Mutating a nanobody against plant ribosomal protein L18

Target, ribosomal protein L18 from Embryophyta: MLRRSAEFAPVCFHSNHSPMTRVTKYLKPYVLKMFFSNKYVSAQVVHSPTSTTVIAASSQEKLLRGELPNTADVAAAAKIGQILAERLKLKEIPAVAFELERGERYHGKRKALVDSLRESGVKLI

Starting nanobody, numbered sequentially along the chain: QVQLQESGGGLVQAGGSLRLSCAASGTISELLIMGWYRQAPGKEREFVAAIFDNGNAYYADSVKGRFTISRDNAKNTVYLQMNSLKPEDTAVYYCAVLASEEDEDEYYEYWGQGTQVTVSS

Predicted structure:
Amino acid sequence: MLRRSAEFAPVCFHSNHSPMTRVTKYLKPYVLKMFFSNKYVSAQVVHSPTSTTVIAASSQEKLLRGELPNTADVAAAAKIGQILAERLKLKEIPAVAFELERGERYHGKRKALVDSLRESGVKLI
Amino acid sequence: QVQLQESGGGLVQAGGSLRLSCAASGTISELLIMGWYRQAPGKEREFVAAIFDNGNAYYADSVKGRFTISRDNAKNTVYLQMNSLKPEDTAVYYCAVLASEEDEDEYYEYWGQGTQVTVSS
């Protein structure tokens, strides 16, 4: 299934807009970081201006290990997205930024986690 | 199109106060984040403060406790109350927003023209 390029990372390169990359982290201050291993799925939301993690969720957590038949699959990633959204709402963080790193694609576990966040009411910016 | 108009800059003595305003206008669907940045002569532009549409605000360490950001969502306006001003606060202050336009799903950055703040010793 083909996805439009605008859904993954809007490429808006104007000379008068693009040069502000190092200040953009303050207009998009909460950044989603995801980690996928053979055993676990984890995610954290980092407040970029202070370089601090404000919210995290992992399938290593005891309650989730007992609920999840597999702690590293697409279903686990979707559950982590749901949990992260609940924690973000408690902190009144309405939006997180998400950018693909080199070599990363928007599918599989990554897609499941991000889609689950969005479906739970967190704005992806 | 979204336009930003800053006001409130000027010359003030150290220890004094100024209040900056920035009004956003145009075809705005959502004004998610409004903020203030500054650039001193010979330095890079730096973050000062920003505020989400729900009122959640955050500040650079250099201004915490002295500056207060607020917004009036009905007027699409952000304010920066600057107290206990120091000569090192001298800079051009820029309003910037993360906003979406009508019939758009994506957010874009918009910038004001800047207003000069000069703090004399």

All structures and binding effects described here are computed predictions, and none has been measured.

1. Problem: The binder's Ile33, in CDR1, rests against the target's Leu27. Is predicted binding preserved, improved, or reduced following I33W? Solution: Reduced. The variant cannot be placed on the target with confidence. Tryptophan is probably too bulky for the space beside Leu27, and Ile33 stays.

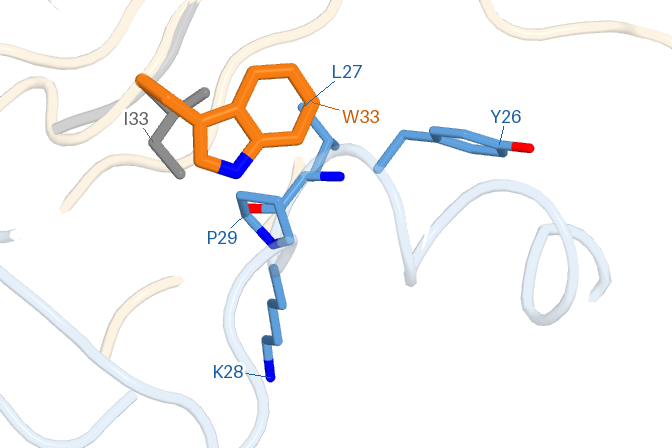
I33W near the target's Tyr26, Leu27, Lys28 and Pro29, overlaid on the earlier pose, with the old side chain gray, the new one orange and target residues blue. Dashes in these pictures mark polar contacts in a single prediction; the text follows the consensus of the predictions, so the two can differ.

2. Problem: In CDR3, the binder's Leu98 touches the target's Lys28 and Ile125. Would the L98Y variant be expected to bind more weakly than the starting design, or more strongly? Solution: More weakly, most likely. No reliable binding arrangement emerges, perhaps because a rigid aromatic ring crowds this spot. The mutation is dropped.

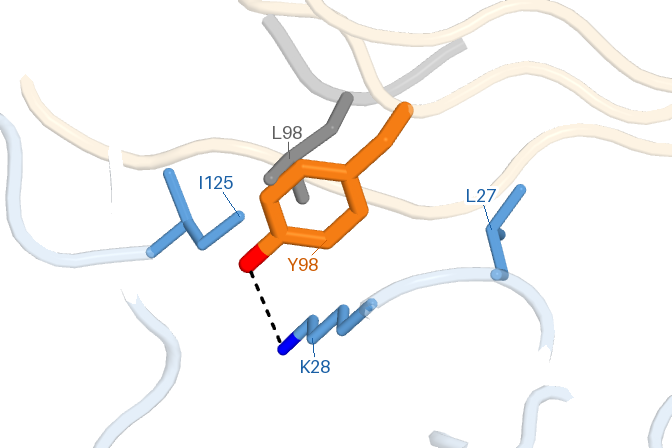
L98Y with the target's Leu27, Lys28 and Ile125.

3. Problem: The binder's Leu32, in CDR1, lies against the target's Ile125. Does L32V make this a better binder in the prediction? Solution: Yes, it does. Valine keeps the Ile125 contact, while the binder shifts and its Asn54 gains a contact with the target's Pro94. The shorter hydrophobic side chain may let the partners settle together more comfortably. L32V is carried forward.

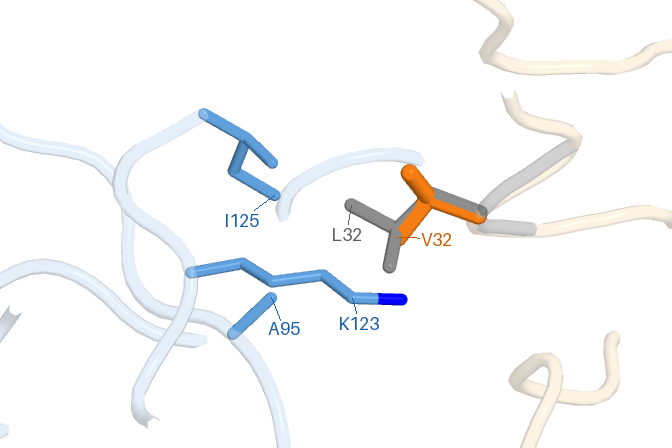
L32V with the target's Ala95, Lys123 and Ile125, the earlier binder overlaid on the new pose.

4. Problem: The binder's Leu98 still meets the target's Lys28 and Ile125. Is modelled binding preserved, improved, or reduced following L98F? Solution: Greatly reduced. As with tyrosine, the binder's placement becomes uncertain. Phenylalanine has no hydroxyl, so the ring they share is the likelier problem. Leu98 stays.

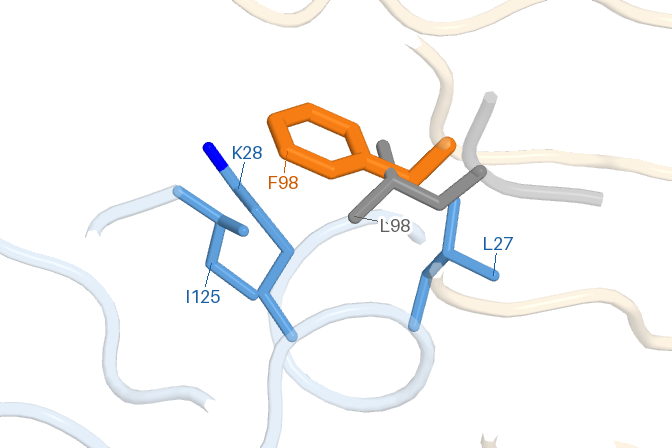
L98F with the target's Leu27, Lys28 and Ile125.

5. Problem: In the best design so far, Asp53 of CDR2 forms a salt bridge with the target's Lys123. Would the D53S variant be predicted to bind more weakly, or more strongly? Solution: More weakly, most likely. The binder moves, and serine makes no lasting contact with the target. A short, neutral side chain apparently cannot replace the charge pairing, so Asp53 is kept.

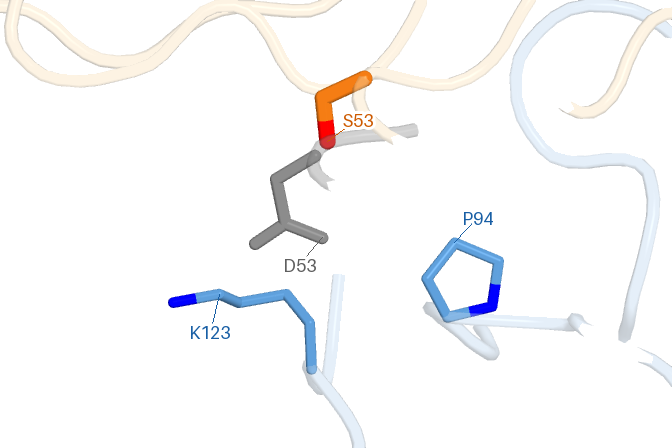
D53S with the target's Pro94 and Lys123.

6. Problem: The binder's Glu30, in CDR1, also forms a salt bridge with the target's Lys123 and lies against it. Does E30Y give a better predicted binder? Solution: No, a worse one. Tyrosine still touches the lysine but has no charge to offer, and as the binder shifts, its Asp53 loses its salt bridge too. Losing both pairings probably explains the decline. Glu30 stays.

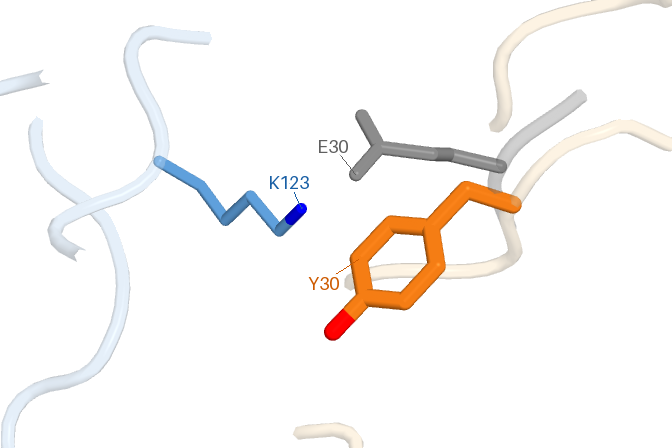
E30Y with the target's Lys123.

7. Problem: The binder's Tyr110, in CDR3, has no consistent contact with the target. Is computed binding preserved, improved, or reduced following Y110A? Solution: Preserved. The pose changes, but alanine makes no stable contact either, suggesting that this side chain adds little to the interface. With nothing gained, the mutation is not adopted.

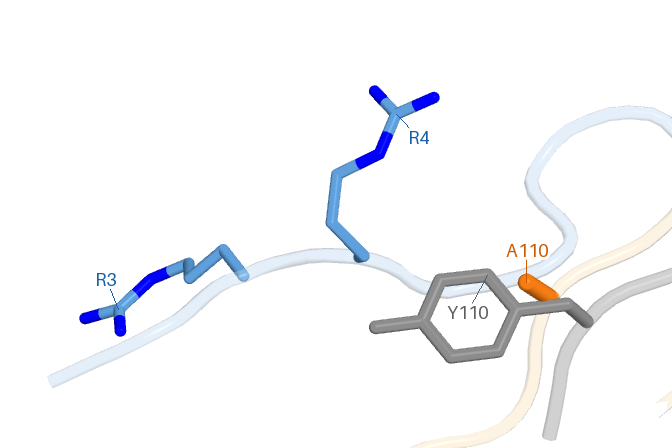
Y110A with the target's Arg3 and Arg4.

8. Problem: The binder's Tyr58, in CDR2, hydrogen-bonds to the backbone of the target's Tyr26 and rests on Pro29. Would the Y58I variant be expected to bind more weakly than the best design so far, or more strongly? Solution: Far more weakly, most likely. The prediction finds no convincing pose. Isoleucine has neither a hydroxyl for the hydrogen bond nor a flat ring to lay against proline, so tyrosine's particular shape and chemistry seem to matter. Tyr58 stays.

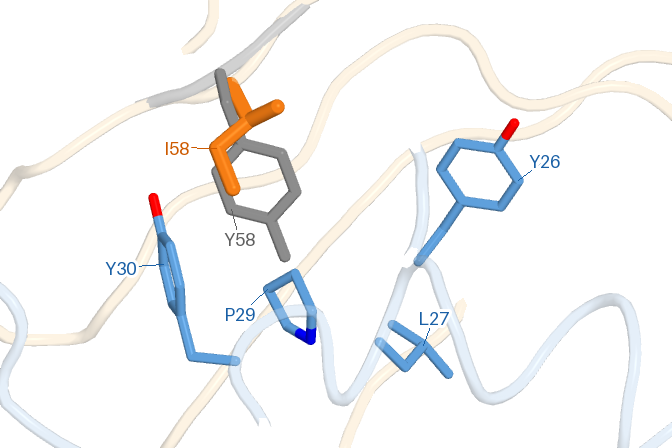
Y58I overlaid on the earlier pose, with the target's Tyr26, Leu27, Pro29 and Tyr30.

9. Problem: The binder's Ile33 makes a hydrophobic contact with the target's Leu27. Does I33A make a better binder in the model? Solution: No, a much worse one. The variant has no dependable position on the target. Alanine is probably too short to cover Leu27, which, together with the tryptophan result, points to a need for a medium-sized side chain. The mutation is discarded.

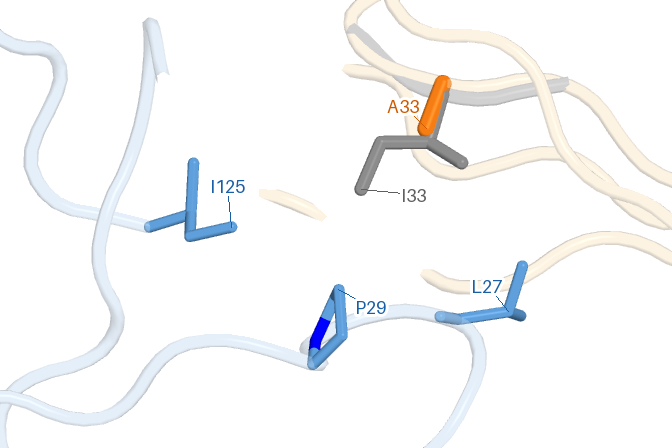
I33A overlaid on the earlier pose, with the target's Leu27, Pro29 and Ile125.

10. Problem: The binder's Glu109, in CDR3, hydrogen-bonds to the target's Thr24 and touches Leu27, both in a helix. Is predicted binding preserved, improved, or reduced following E109F? Solution: Improved. Phenylalanine gives up the hydrogen bond but lies across the target's Thr24, Leu27 and Lys28. The binder shifts, bringing its Trp111 against the target's Met20 and moving Tyr58's backbone hydrogen bond from the target's Tyr26 to Leu27. It also loses the salt bridge from its Glu44 to Arg22 and the contact of its Phe52 with Pro29. A hydrophobic group likely suits this face of the helix better than a carboxylate does. E109F joins L32V in the best design so far.

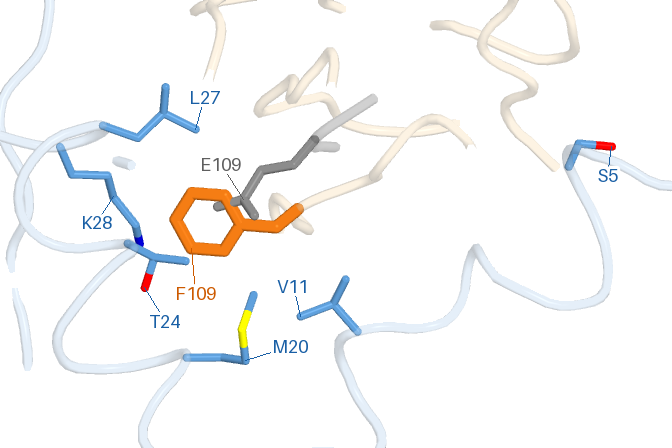
E109F with nearby target residues, including Met20, Thr24, Leu27 and Lys28.

11. Problem: The binder's Asn56, in CDR2, hydrogen-bonds to the backbone of the target's Glu92. Would the N56E variant be predicted to bind more weakly than the best design so far, or more strongly? Solution: Much more weakly, most likely. No well-defined complex results. Glutamate cannot donate a hydrogen bond as asparagine can, and its charge may be repelled by Glu92. Asn56 is retained.

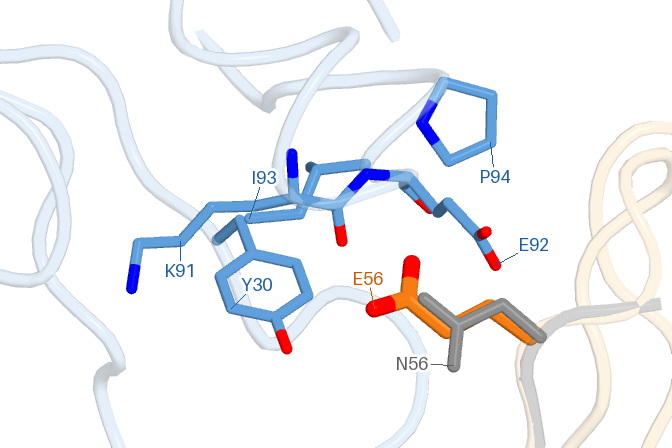
N56E overlaid on the earlier pose, with target residues including Lys91, Glu92 and Pro94.

12. Problem: The binder's Leu98 contacts the target's Lys28 and Ile125, now with Phe109 also touching Lys28. Does L98N yield a better predicted binder? Solution: Yes, a far better one. Asparagine keeps the Ile125 contact and hydrogen-bonds to the backbone of the target's Leu27. In the shifted pose, the binder's Phe52 regains Pro29, its Ala96 meets Leu27, and its Tyr58 bonds to the Tyr26 backbone again instead of Leu27's, though Trp111 leaves the target's Met20. A compact amide can satisfy a backbone group that leucine cannot, probably without the crowding suspected for the aromatic rings. L98N is carried forward with L32V+E109F.

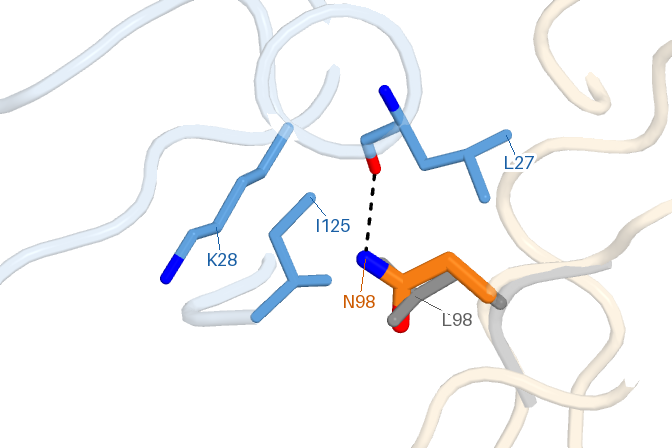
L98N with the target's Leu27, Lys28 and Ile125, the earlier binder overlaid on the new pose.

13. Problem: With L98N in place, the binder's Asn56 still bonds to the backbone of the target's Glu92. Is modelled binding preserved, improved, or reduced following N56E in this setting? Solution: Sharply reduced. Again the binder cannot be positioned reliably. The repeat suggests a local mismatch between glutamate and this target loop, one that the gain at position 98 cannot offset. Asn56 stays.

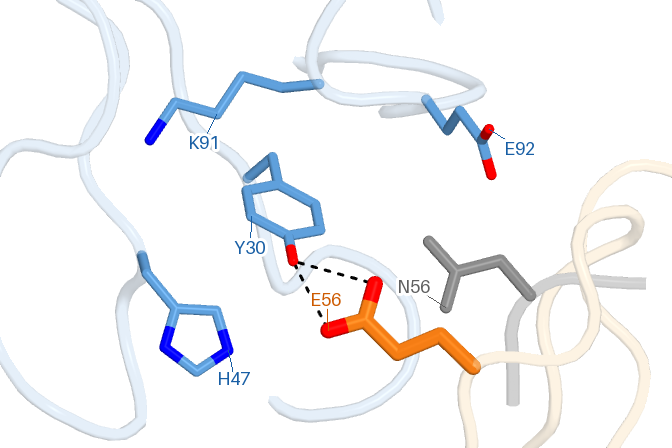
N56E with the target's Tyr30, His47, Lys91 and Glu92.

14. Problem: The binder's Tyr58 bonds to the backbone of the target's Tyr26 and lies on Pro29. Would the Y58W variant be expected to bind more weakly than the best design so far, or more strongly? Solution: Far more weakly, most likely. Yet tryptophan keeps both interactions and also presses against Tyr26, and the only contact lost is between the binder's Ala96 and the target's Leu27. The contacts do not explain so large a drop. Tyr58 is kept.

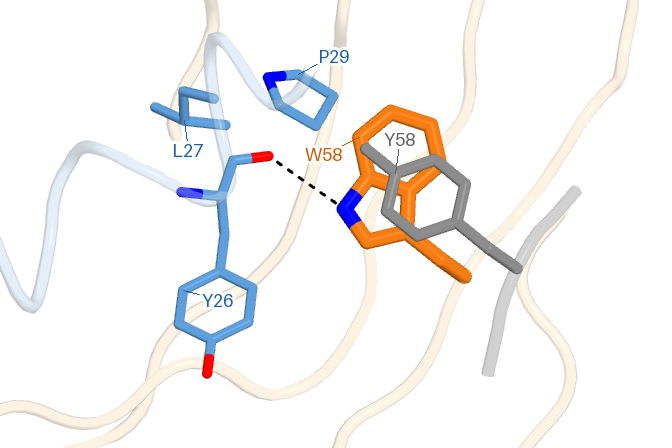
Y58W with the target's Tyr26, Leu27 and Pro29.

15. Problem: The binder's Ile33 continues to sit against the target's Leu27. Does I33V make a better binder in the prediction? Solution: No, it is essentially no different. Valine keeps the Leu27 contact. Branched like isoleucine and only one carbon smaller, it seems to fall within the size range that alanine and tryptophan miss. Ile33 remains.

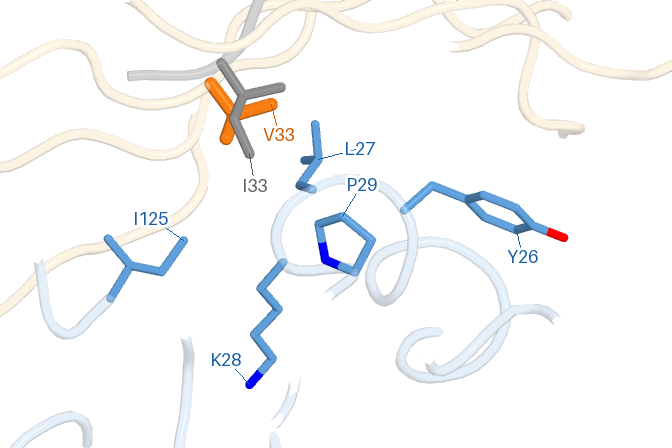
I33V with the target's Tyr26, Leu27, Lys28, Pro29 and Ile125.

16. Problem: The binder's Phe109 covers the target's Thr24, Leu27 and Lys28. Is computed binding preserved, improved, or reduced following F109I? Solution: Preserved. Isoleucine touches Thr24 and Leu27 but not Lys28, and the binder's Ala96 loses its Leu27 contact. Hydrophobic cover for the helix therefore seems to matter more than an aromatic ring. Phe109 stays.

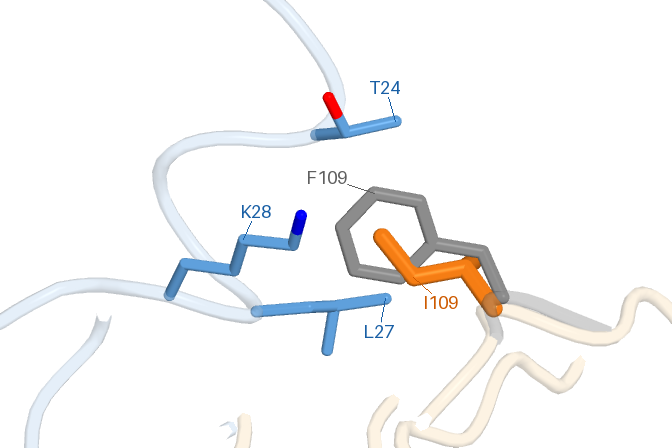
F109I with the target's Thr24, Leu27 and Lys28.

The best design overall is L32V+L98N+E109F. It has a confidently modelled interface and is predicted to bind far better than the starting nanobody.

Final sequence: QVQLQESGGGLVQAGGSLRLSCAASGTISELVIMGWYRQAPGKEREFVAAIFDNGNAYYADSVKGRFTISRDNAKNTVYLQMNSLKPEDTAVYYCAVNASEEDEDEYYFYWGQGTQVTVSS

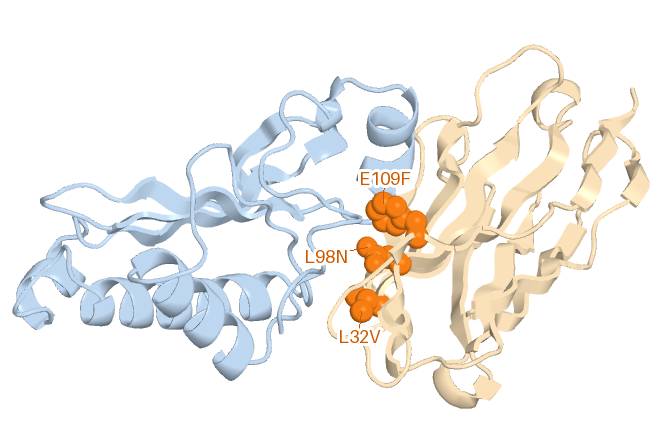
The whole final complex, with the target pale blue, the binder pale orange and the side chains that differ from the start as orange spheres.

On this target, the predictions favor a binder that covers the stretch from Val23 to Pro29 with well-fitted hydrophobic side chains while hydrogen-bonding to its backbone. The target's Leu27 is central: it is best served by isoleucine or valine at binder position 33, phenylalanine or isoleucine at 109, and asparagine at 98 to reach its backbone. Tyrosine is preferred at 58, where it bonds to the target's Tyr26 backbone and rests on Pro29. The binder's Tyr37, Phe47 and Phe52 also line this region, though they were not varied.

Around that core, the predictions favor valine over leucine at binder position 32 beside the target's Ile125, and asparagine at 56 for the backbone of the target's Glu92. They also favor acidic residues at 53 and 30 near the target's Lys123, although only Asp53 keeps its salt bridge in the final model. They disfavor aromatic rings at binder position 98, alanine or tryptophan at 33, isoleucine or tryptophan at 58, and glutamate at 56.